A tryptophan on a β-strand was the most distinctive residue of the chosen site on the target, methylated-DNA--[protein]-cysteine S-methyltransferase from Syntrophomonadaceae. Together with nearby phenylalanines and a leucine-rich helix, it presented a largely nonpolar surface to a 64-residue helical minibinder.

Target sequence: MNWYFFYTPWGWAALHADERTVAHSALPTPSPLKLLTLVTQTGAKIRFVSIDDHFHPLVNSFRAYFQGEIIHDWHVNLSLQGLPPFSQQVLQYVYSIPYGETSTYGEVAAAVGSPRAARAVGQVLSRNPIPIIIPCHRILAKNGLGGFTAPQGIEMKKRLLQMEQNRLHKTSLSIV

Starting binder sequence: MKELKEKFEGLKKEFEKVSEVIPEYKEIYKAFLNIDPNPGDLEAFLEALQEELEELYKEYLENQ

Structure prediction before any mutation:
């Protein structure tokens, strides 16, 4: 697996992946130093992918998401084997939540068979290794947005949710 | 290409200098060394990185 670095409308992003499997993603940042900080732990090679490169389907889908495109299926396996079984169950369930839809920490906890574990779900999602592809931004607190682990924190979560809603609204209008 | 390699090698020297005076950037410099200098958005990335390193060094000098 390599780290693939690429530019998006939201800044520099990265994926730690191969052709079939993704292990990590980095949310977009305008700062090359912050992006490099995220990869210091792996020692993996870093390769750059340009916008004109059509041979990186996952990179192209990730970039298209930040361009406002609806991504229905990432067509990848998630590398989660190093995580506790509960964490894997939570992340796999959240991976299934469709574009523009939301759930709550309590609903996720119930769905994975542990209905009283909403706080533990939050801890799992705060350490989500593959944000966006595993859409932890779609999981809300009962009375608000909840948290989000990103350089911009809750403001990034709000921006992601607004982008998805705006796209769905625009798509509905265009079909008519 | 040769110009991109030259820019990468020049920035490598600048990054090494910063990492020697601000030790917390040593590990980040090691990550930078893992970049395979291939075609793509690397030139724009290096230009943005150079600006960040210049600001870090300026802040270091101001705090001496």
């Amino acid at each position: 697996m390599n780290w693939y670095f690429f530019y998006t409308p939201w800044g520099w992003a990265a994926l730690h992946a191969d052709e079939r499997t993704v292990a990590h993603s980095a949310l977009p940042t305008p700062s090359p130093l912050k992006l490099l900080t995220l990869v210091t732990q792996t020692g993996a090679k870093i390769r750059f992918v340009s916008i004109d490169d059509h041979f990186h389907p996952l990179v192209n889908s990730f970039r298209a998401y930040f361009q406002g495109e609806i991504i229905h299926d990432w067509h990848v396996n998630l590398s989660l084997q190093g995580l506790p079984p509960f964490s894997q169950q939570v992340l796999q369930y959240v991976y299934s939540i469709p574009y523009g839809e939301t759930s709550t920490y309590g609903e996720v906890a119930a769905a994975v068979g542990s209905p009283r574990a909403a706080r533990a779900v939050g801890q799992v999602l705060s350490r989500n290794p593959i944000p966006i592809i595993i859409p932890c931004h779609r999981i809300l607190a009962k009375n608000g947005l909840g948290g989000f682990t990103a350089p911009q924190g809750i403001e990034m979560k709000k921006r992601l949710l607004q982008m998805e809603q705006n796209r769905l609204h625009k798509t509905s209008l265009s079909i008519v | 290409m040769k110009e991109l390699k030259e820019k990468f090698e020049g920035l490598k020297k600048e990054f090494e200098k910063v990492s020697e005076v601000i030790p917390e950037y040593k590990e980040i410099y090691k990550a930078f060394l893992n970049i395979d200098p291939n075609p793509g958005d690397l030139e724009a990335f290096l230009e943005a990185l150079q600006e960040e390193l210049e600001e870090l060094y300026k802040e270091y000098l101001e705090n001496q």

In the starting design, the binder's Phe45 rested against the target's Trp12, Phe5, Pro32, Leu36 and Phe48. The binder's helices gathered around the target helix, while the loop between its second and third helices ran along a target strand. All structures and outcomes were computed rather than measured, with changes in binding reflecting how a structure prediction model rated each variant's interface.

## Mutant 1: Leu49Tyr

Leu49Tyr, in the binder's third helix, was predicted to be very harmful relative to the starting design. Tyrosine met the same target residues as leucine (Pro32, Leu33 and Leu36), but the binder's Ile28 lost contact with the target's Thr40. The larger ring may have crowded the helices apart. Leucine stayed.

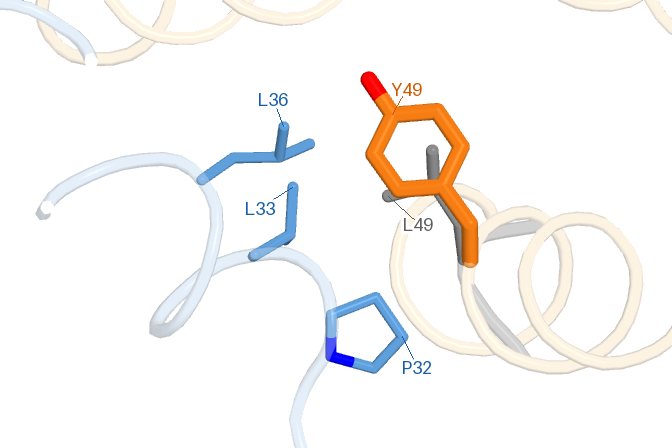
Leu49Tyr, with the old side chain in gray, the new one in orange, and the target's Pro32, Leu33 and Leu36 in blue. The close-ups each come from a single predicted structure, whose polar contacts are dashed; the text goes by what most predictions agree on, which may be fewer bonds.

## Mutant 2: Asp36Val

Asp36Val, in the binder's loop, outperformed the starting design in silico. Aspartate had formed a salt bridge with the target's Arg47 and a backbone hydrogen bond with its Ile46. Valine kept the backbone bond and traded the salt bridge for packing against the target's Lys45 and Arg47. The binder's Asn34 also settled against the target's Ala44 and Ile46, although binder Ile28 left target Thr40.

Lysine and arginine carry their charges on long hydrocarbon stems, and valine favors an extended backbone, so it plausibly suited both these neighbors and the strand pairing. The swap was carried forward.

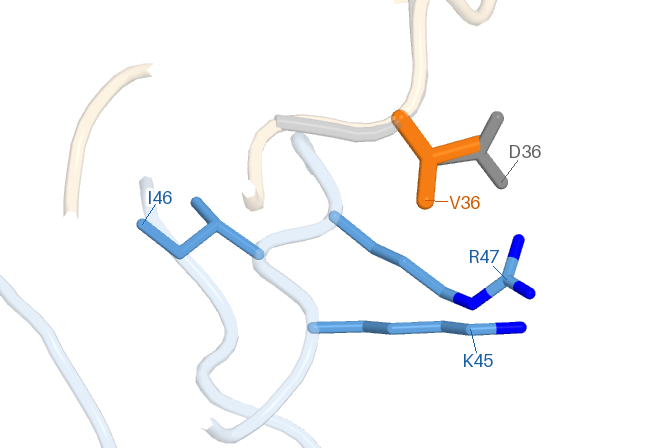
Asp36Val beside the target's Lys45, Ile46 and Arg47.

## Mutant 3: Ile28Thr

Ile28Thr, in the binder's second helix, was predicted to be helpful when added to the best design so far. Threonine preserved isoleucine's contacts with the target's Leu36 and Thr37 and added a hydrogen bond to Thr37. Elsewhere, binder Glu27 reached target Thr40, and binder Leu53 drew back from target Leu33. With both a methyl and a hydroxyl, threonine probably matched this partly polar patch better. It joined Val36 in the best design so far.

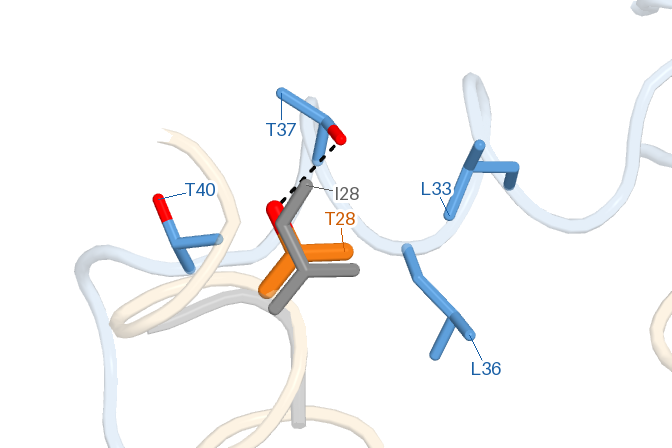
Ile28Thr with the target's Leu33, Leu36, Thr37 and Thr40.

## Mutant 4: Phe15Tyr

With Phe15Tyr in its first helix, the binder underperformed the best design so far in silico. The ring still touched the target's Leu33 and now reached its Leu36. However, binder Thr28 lost its hydrogen bond, and binder Phe32 and Asn34 stopped packing against target Leu36 and Ile46, respectively. Making room for the hydroxyl seemed to cost more than the new contact returned.

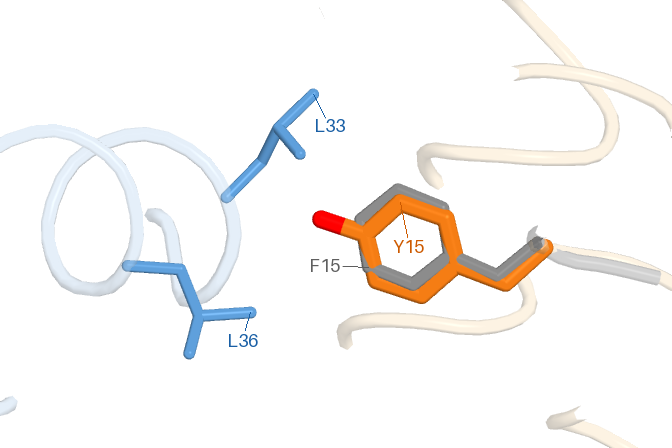
Phe15Tyr near the target's Leu33 and Leu36.

## Mutant 5: Asn34Leu

Asn34Leu, at the end of the binder's second helix, was predicted to be harmless but brought no clear gain. Leucine retained the contacts with the target's Ala44 and Ile46 and also reached its Gly43. The hydrogen bond to Ile46 ran between backbones, which may explain why the side chain mattered little. Asparagine was kept.

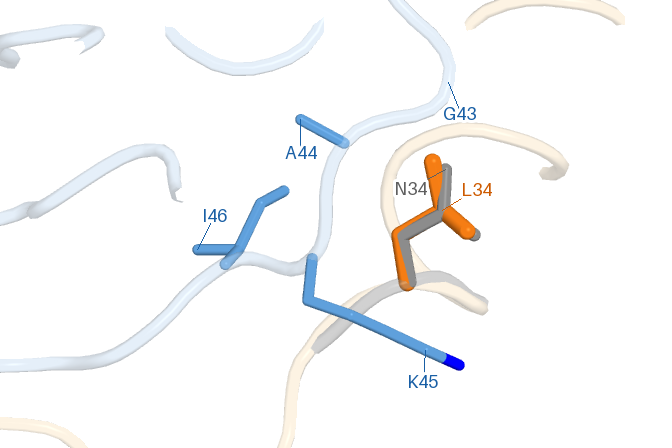
Asn34Leu alongside the target's Gly43, Ala44, Lys45 and Ile46.

## Mutant 6: Leu49Met

The third-helix swap Leu49Met underperformed the best design so far in silico. Methionine held on to the target's Pro32 and Leu33 but lost its Leu36. Although similarly hydrophobic, an unbranched, flexible chain apparently filled this space less well than leucine's forked tip.

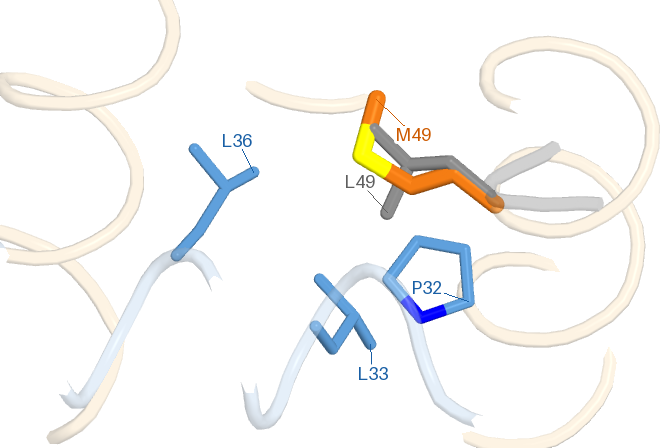
Leu49Met with the target's Pro32, Leu33 and Leu36.

## Mutant 7: Ile35Glu

Ile35Glu, in the binder's loop, was predicted to be severely harmful. Isoleucine had lain against the target's Ile46 and Phe48. The mutant could not be placed reliably on the target, so its contacts were unknown. A likely cause was the cost of burying a charge against nonpolar side chains.

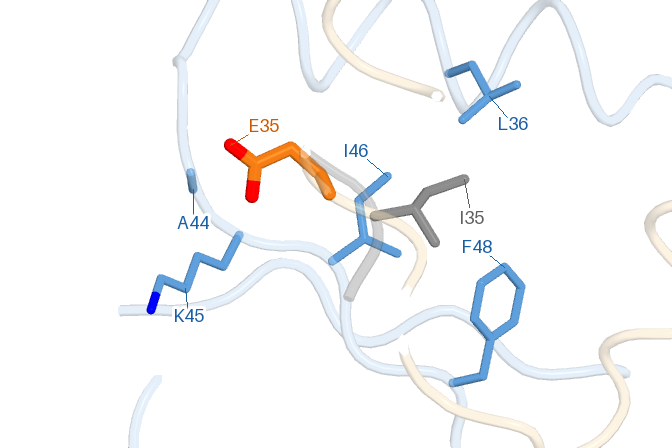
Ile35Glu and nearby target residues, including Leu36, Ile46 and Phe48.

## Mutant 8: Val36Leu

In silico, the loop swap Val36Leu underperformed the best design so far. Leucine kept valine's contacts with the target's Lys45 and Arg47 and the backbone bond to its Ile46, but the packing of binder Asn34 shifted from target Ile46 to Lys45. Valine branches next to the backbone, unlike leucine or aspartate, and may therefore have shaped the loop better than either.

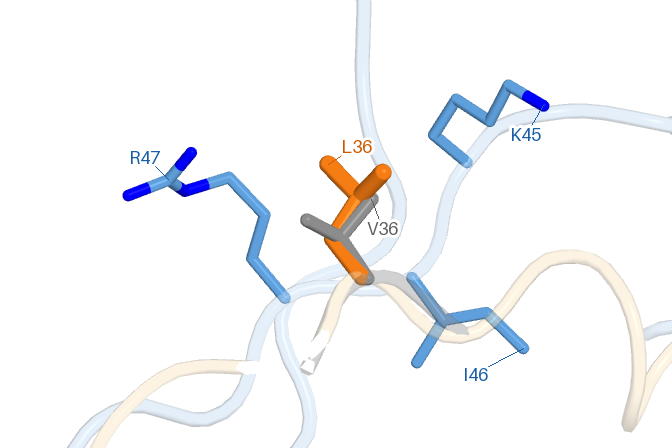
Val36Leu next to the target's Lys45, Ile46 and Arg47.

## Mutant 9: Ile35Leu

Ile35Leu, in the same loop, underperformed by a wide margin in silico. Both isomers touched the target's Ile46 and Phe48, and the only loss was binder Asn34's packing against Ile46. That hardly explained so large a drop. Taken with the glutamate result, it suggested that this position needed isoleucine's shape as well as its nonpolar character.

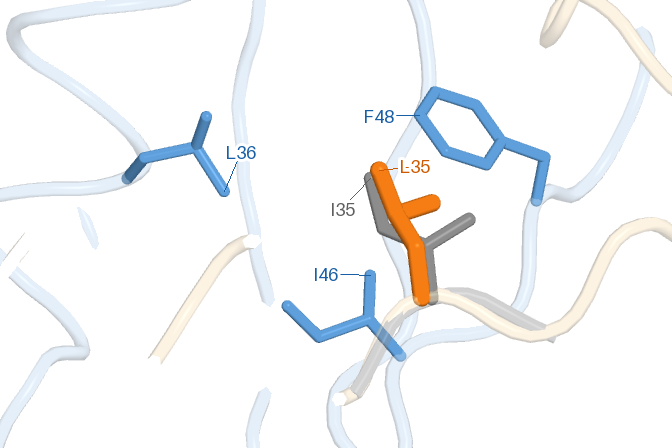
Ile35Leu with the target's Leu36, Ile46 and Phe48.

## Mutant 10: Leu49Ala

Shortening the binder's side chain with Leu49Ala was predicted to be harmful. Alanine reached the target's Pro32 but no longer its Leu33 or Leu36. Other contacts rearranged: binder Phe15 and Ala31 met target Leu36, and binder Leu53 met target Leu33, while binder Tyr25 and Thr28 stopped packing against target Leu33 and Thr37, respectively. With larger, more flexible and smaller replacements all faring worse, leucine appeared to be a close fit.

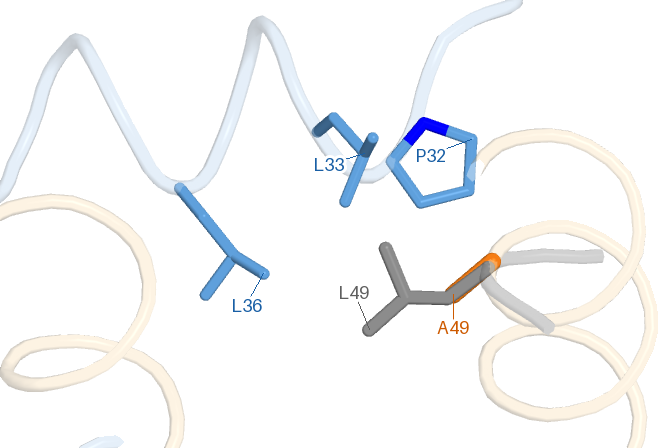
Leu49Ala near the target's Pro32, Leu33 and Leu36.

## Mutant 11: Leu56Tyr

Leu56Tyr, farther along the binder's third helix, underperformed the best design so far in silico. Tyrosine touched the target's Leu33 just as leucine had, but binder Thr28 lost its packing against target Thr37. The bulkier ring found no new partner and may have nudged the interface out of position.

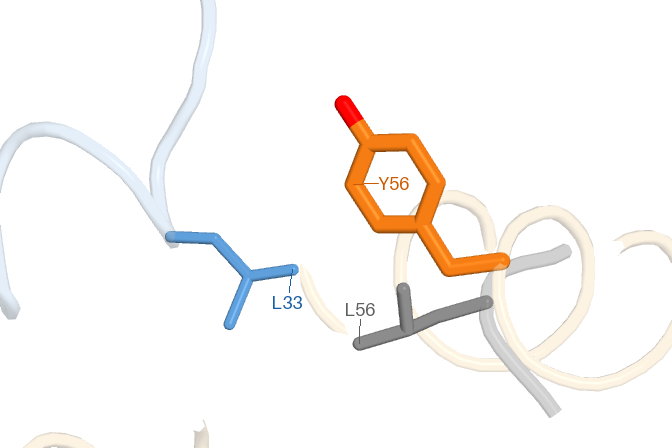
Leu56Tyr beside the target's Leu33.

## Mutant 12: Pro39Val

Pro39Val, in the binder's loop, was predicted to be harmful. Either residue only grazed the target's Phe48, yet binder Asn34 lost its packing against target Ile46. Proline restricts the backbone, so its contribution was perhaps indirect, holding the loop in a useful shape.

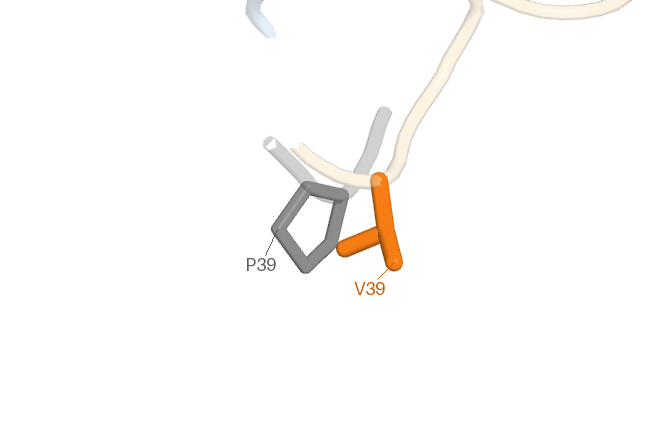
Pro39Val, with no target residue near enough to be drawn.

## Mutant 13: Ala31Leu

The mutant carrying Ala31Leu in the second helix greatly underperformed in silico. Alanine had sat against the target's Thr40, whereas leucine contacted its Leu36 and Val39 instead. Binder Glu27 also lost Thr40, and the hydrogen bond from binder Thr28 to target Thr37 disappeared. The helices probably approached too closely here to accept a large side chain.

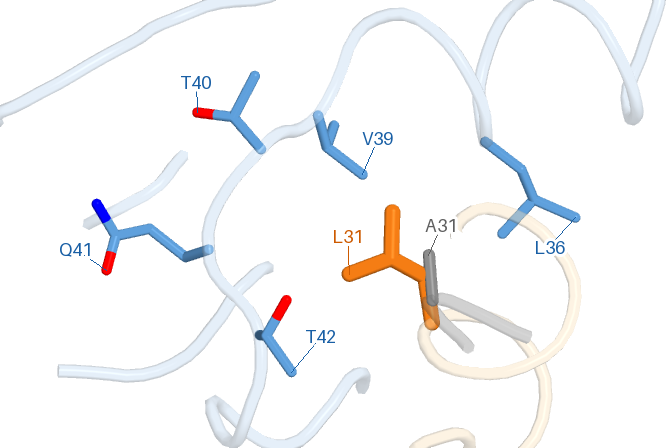
Ala31Leu with the target's Leu36, Val39, Thr40, Gln41 and Thr42.

## Mutant 14: Leu53Phe

Leu53Phe, in the binder's third helix, was predicted to do harm. Leucine had only brushed the target's Leu33, and phenylalanine made fuller contact with it. At the same time, binder Leu49 lost target Leu36, as it had when replaced by methionine or alanine. The ring seemed to gain its contact at the expense of a more valuable one.

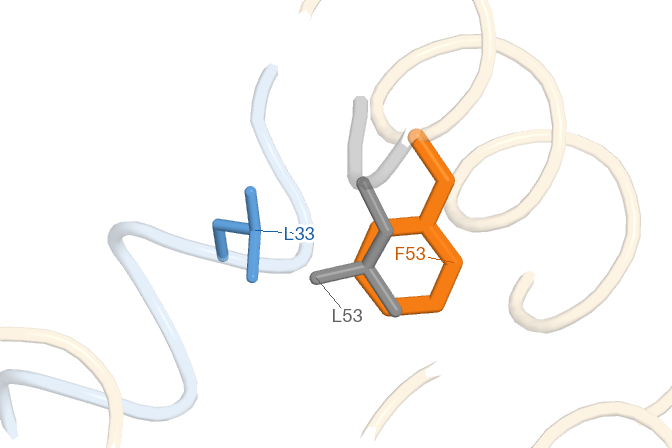
Leu53Phe next to the target's Leu33.

## Mutant 15: Tyr25Trp

Tyr25Trp, in the loop before the binder's second helix, roughly matched the best design so far in silico. Both rings leaned on the target's Leu33, and no other contacts changed. There appeared to be room for a larger aromatic group but no reward for it, and tyrosine remained.

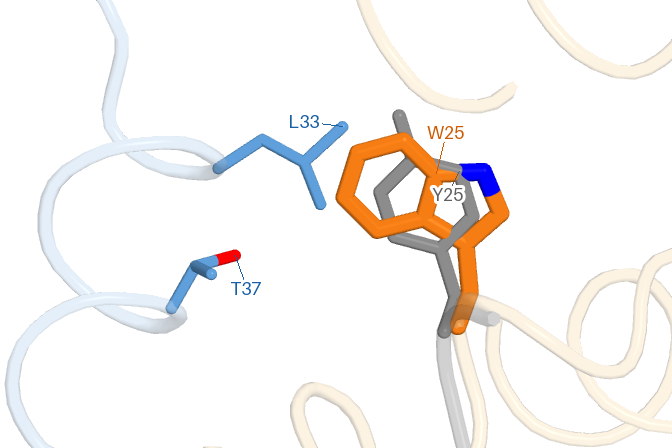
Tyr25Trp near the target's Leu33 and Thr37.

## Mutant 16: Phe32Leu

Phe32Leu, in the binder's second helix, was predicted to be harmless, leaving the design about where it stood. Leucine took over phenylalanine's contact with the target's Leu36, suggesting that a nonpolar side chain sufficed without a ring. The swap was not carried forward.

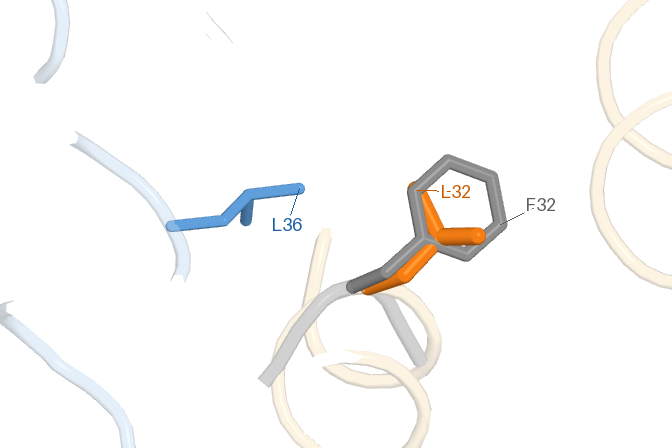
Phe32Leu beside the target's Leu36.

## The final design

The best design overall was Ile28Thr/Asp36Val, which far outperformed the starting design in silico and had a confidently predicted interface.

Final binder sequence: MKELKEKFEGLKKEFEKVSEVIPEYKETYKAFLNIVPNPGDLEAFLEALQEELEELYKEYLENQ

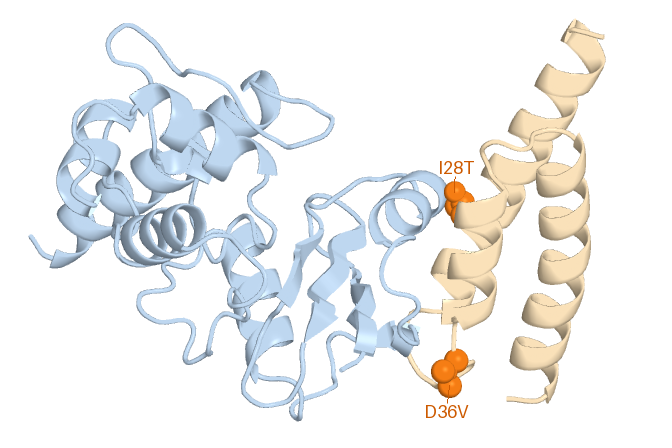
The final complex, with the target in pale blue, the binder in pale orange and the Ile28Thr/Asp36Val side chains as orange spheres.

## What the target wanted

The predictions favored a closely fitted nonpolar core, with the binder's Leu49 against the target helix and its Ile35 against the target's Ile46 and Phe48. Binder Phe45 spanned the patch around target Trp12, and binder Glu52 hydrogen-bonded to target Ser31 and the Leu33 backbone, though neither binder residue was varied.

Along the target strand, the predictions favored backbone pairing, with β-branched valine at binder position 36 and proline at 39. Opposite the target's Thr37 and Thr40, they favored a small hydrogen-bonding residue at binder position 28 and alanine at 31. Binder positions 25, 32 and 34 each tolerated the one alternative tried.

The changes to avoid were charge or altered branching at binder position 35, replacement of Leu49, and extra bulk at 15, 31, 53 or 56. Larger side chains often found a new contact while established ones slipped away, and predicted binding suffered.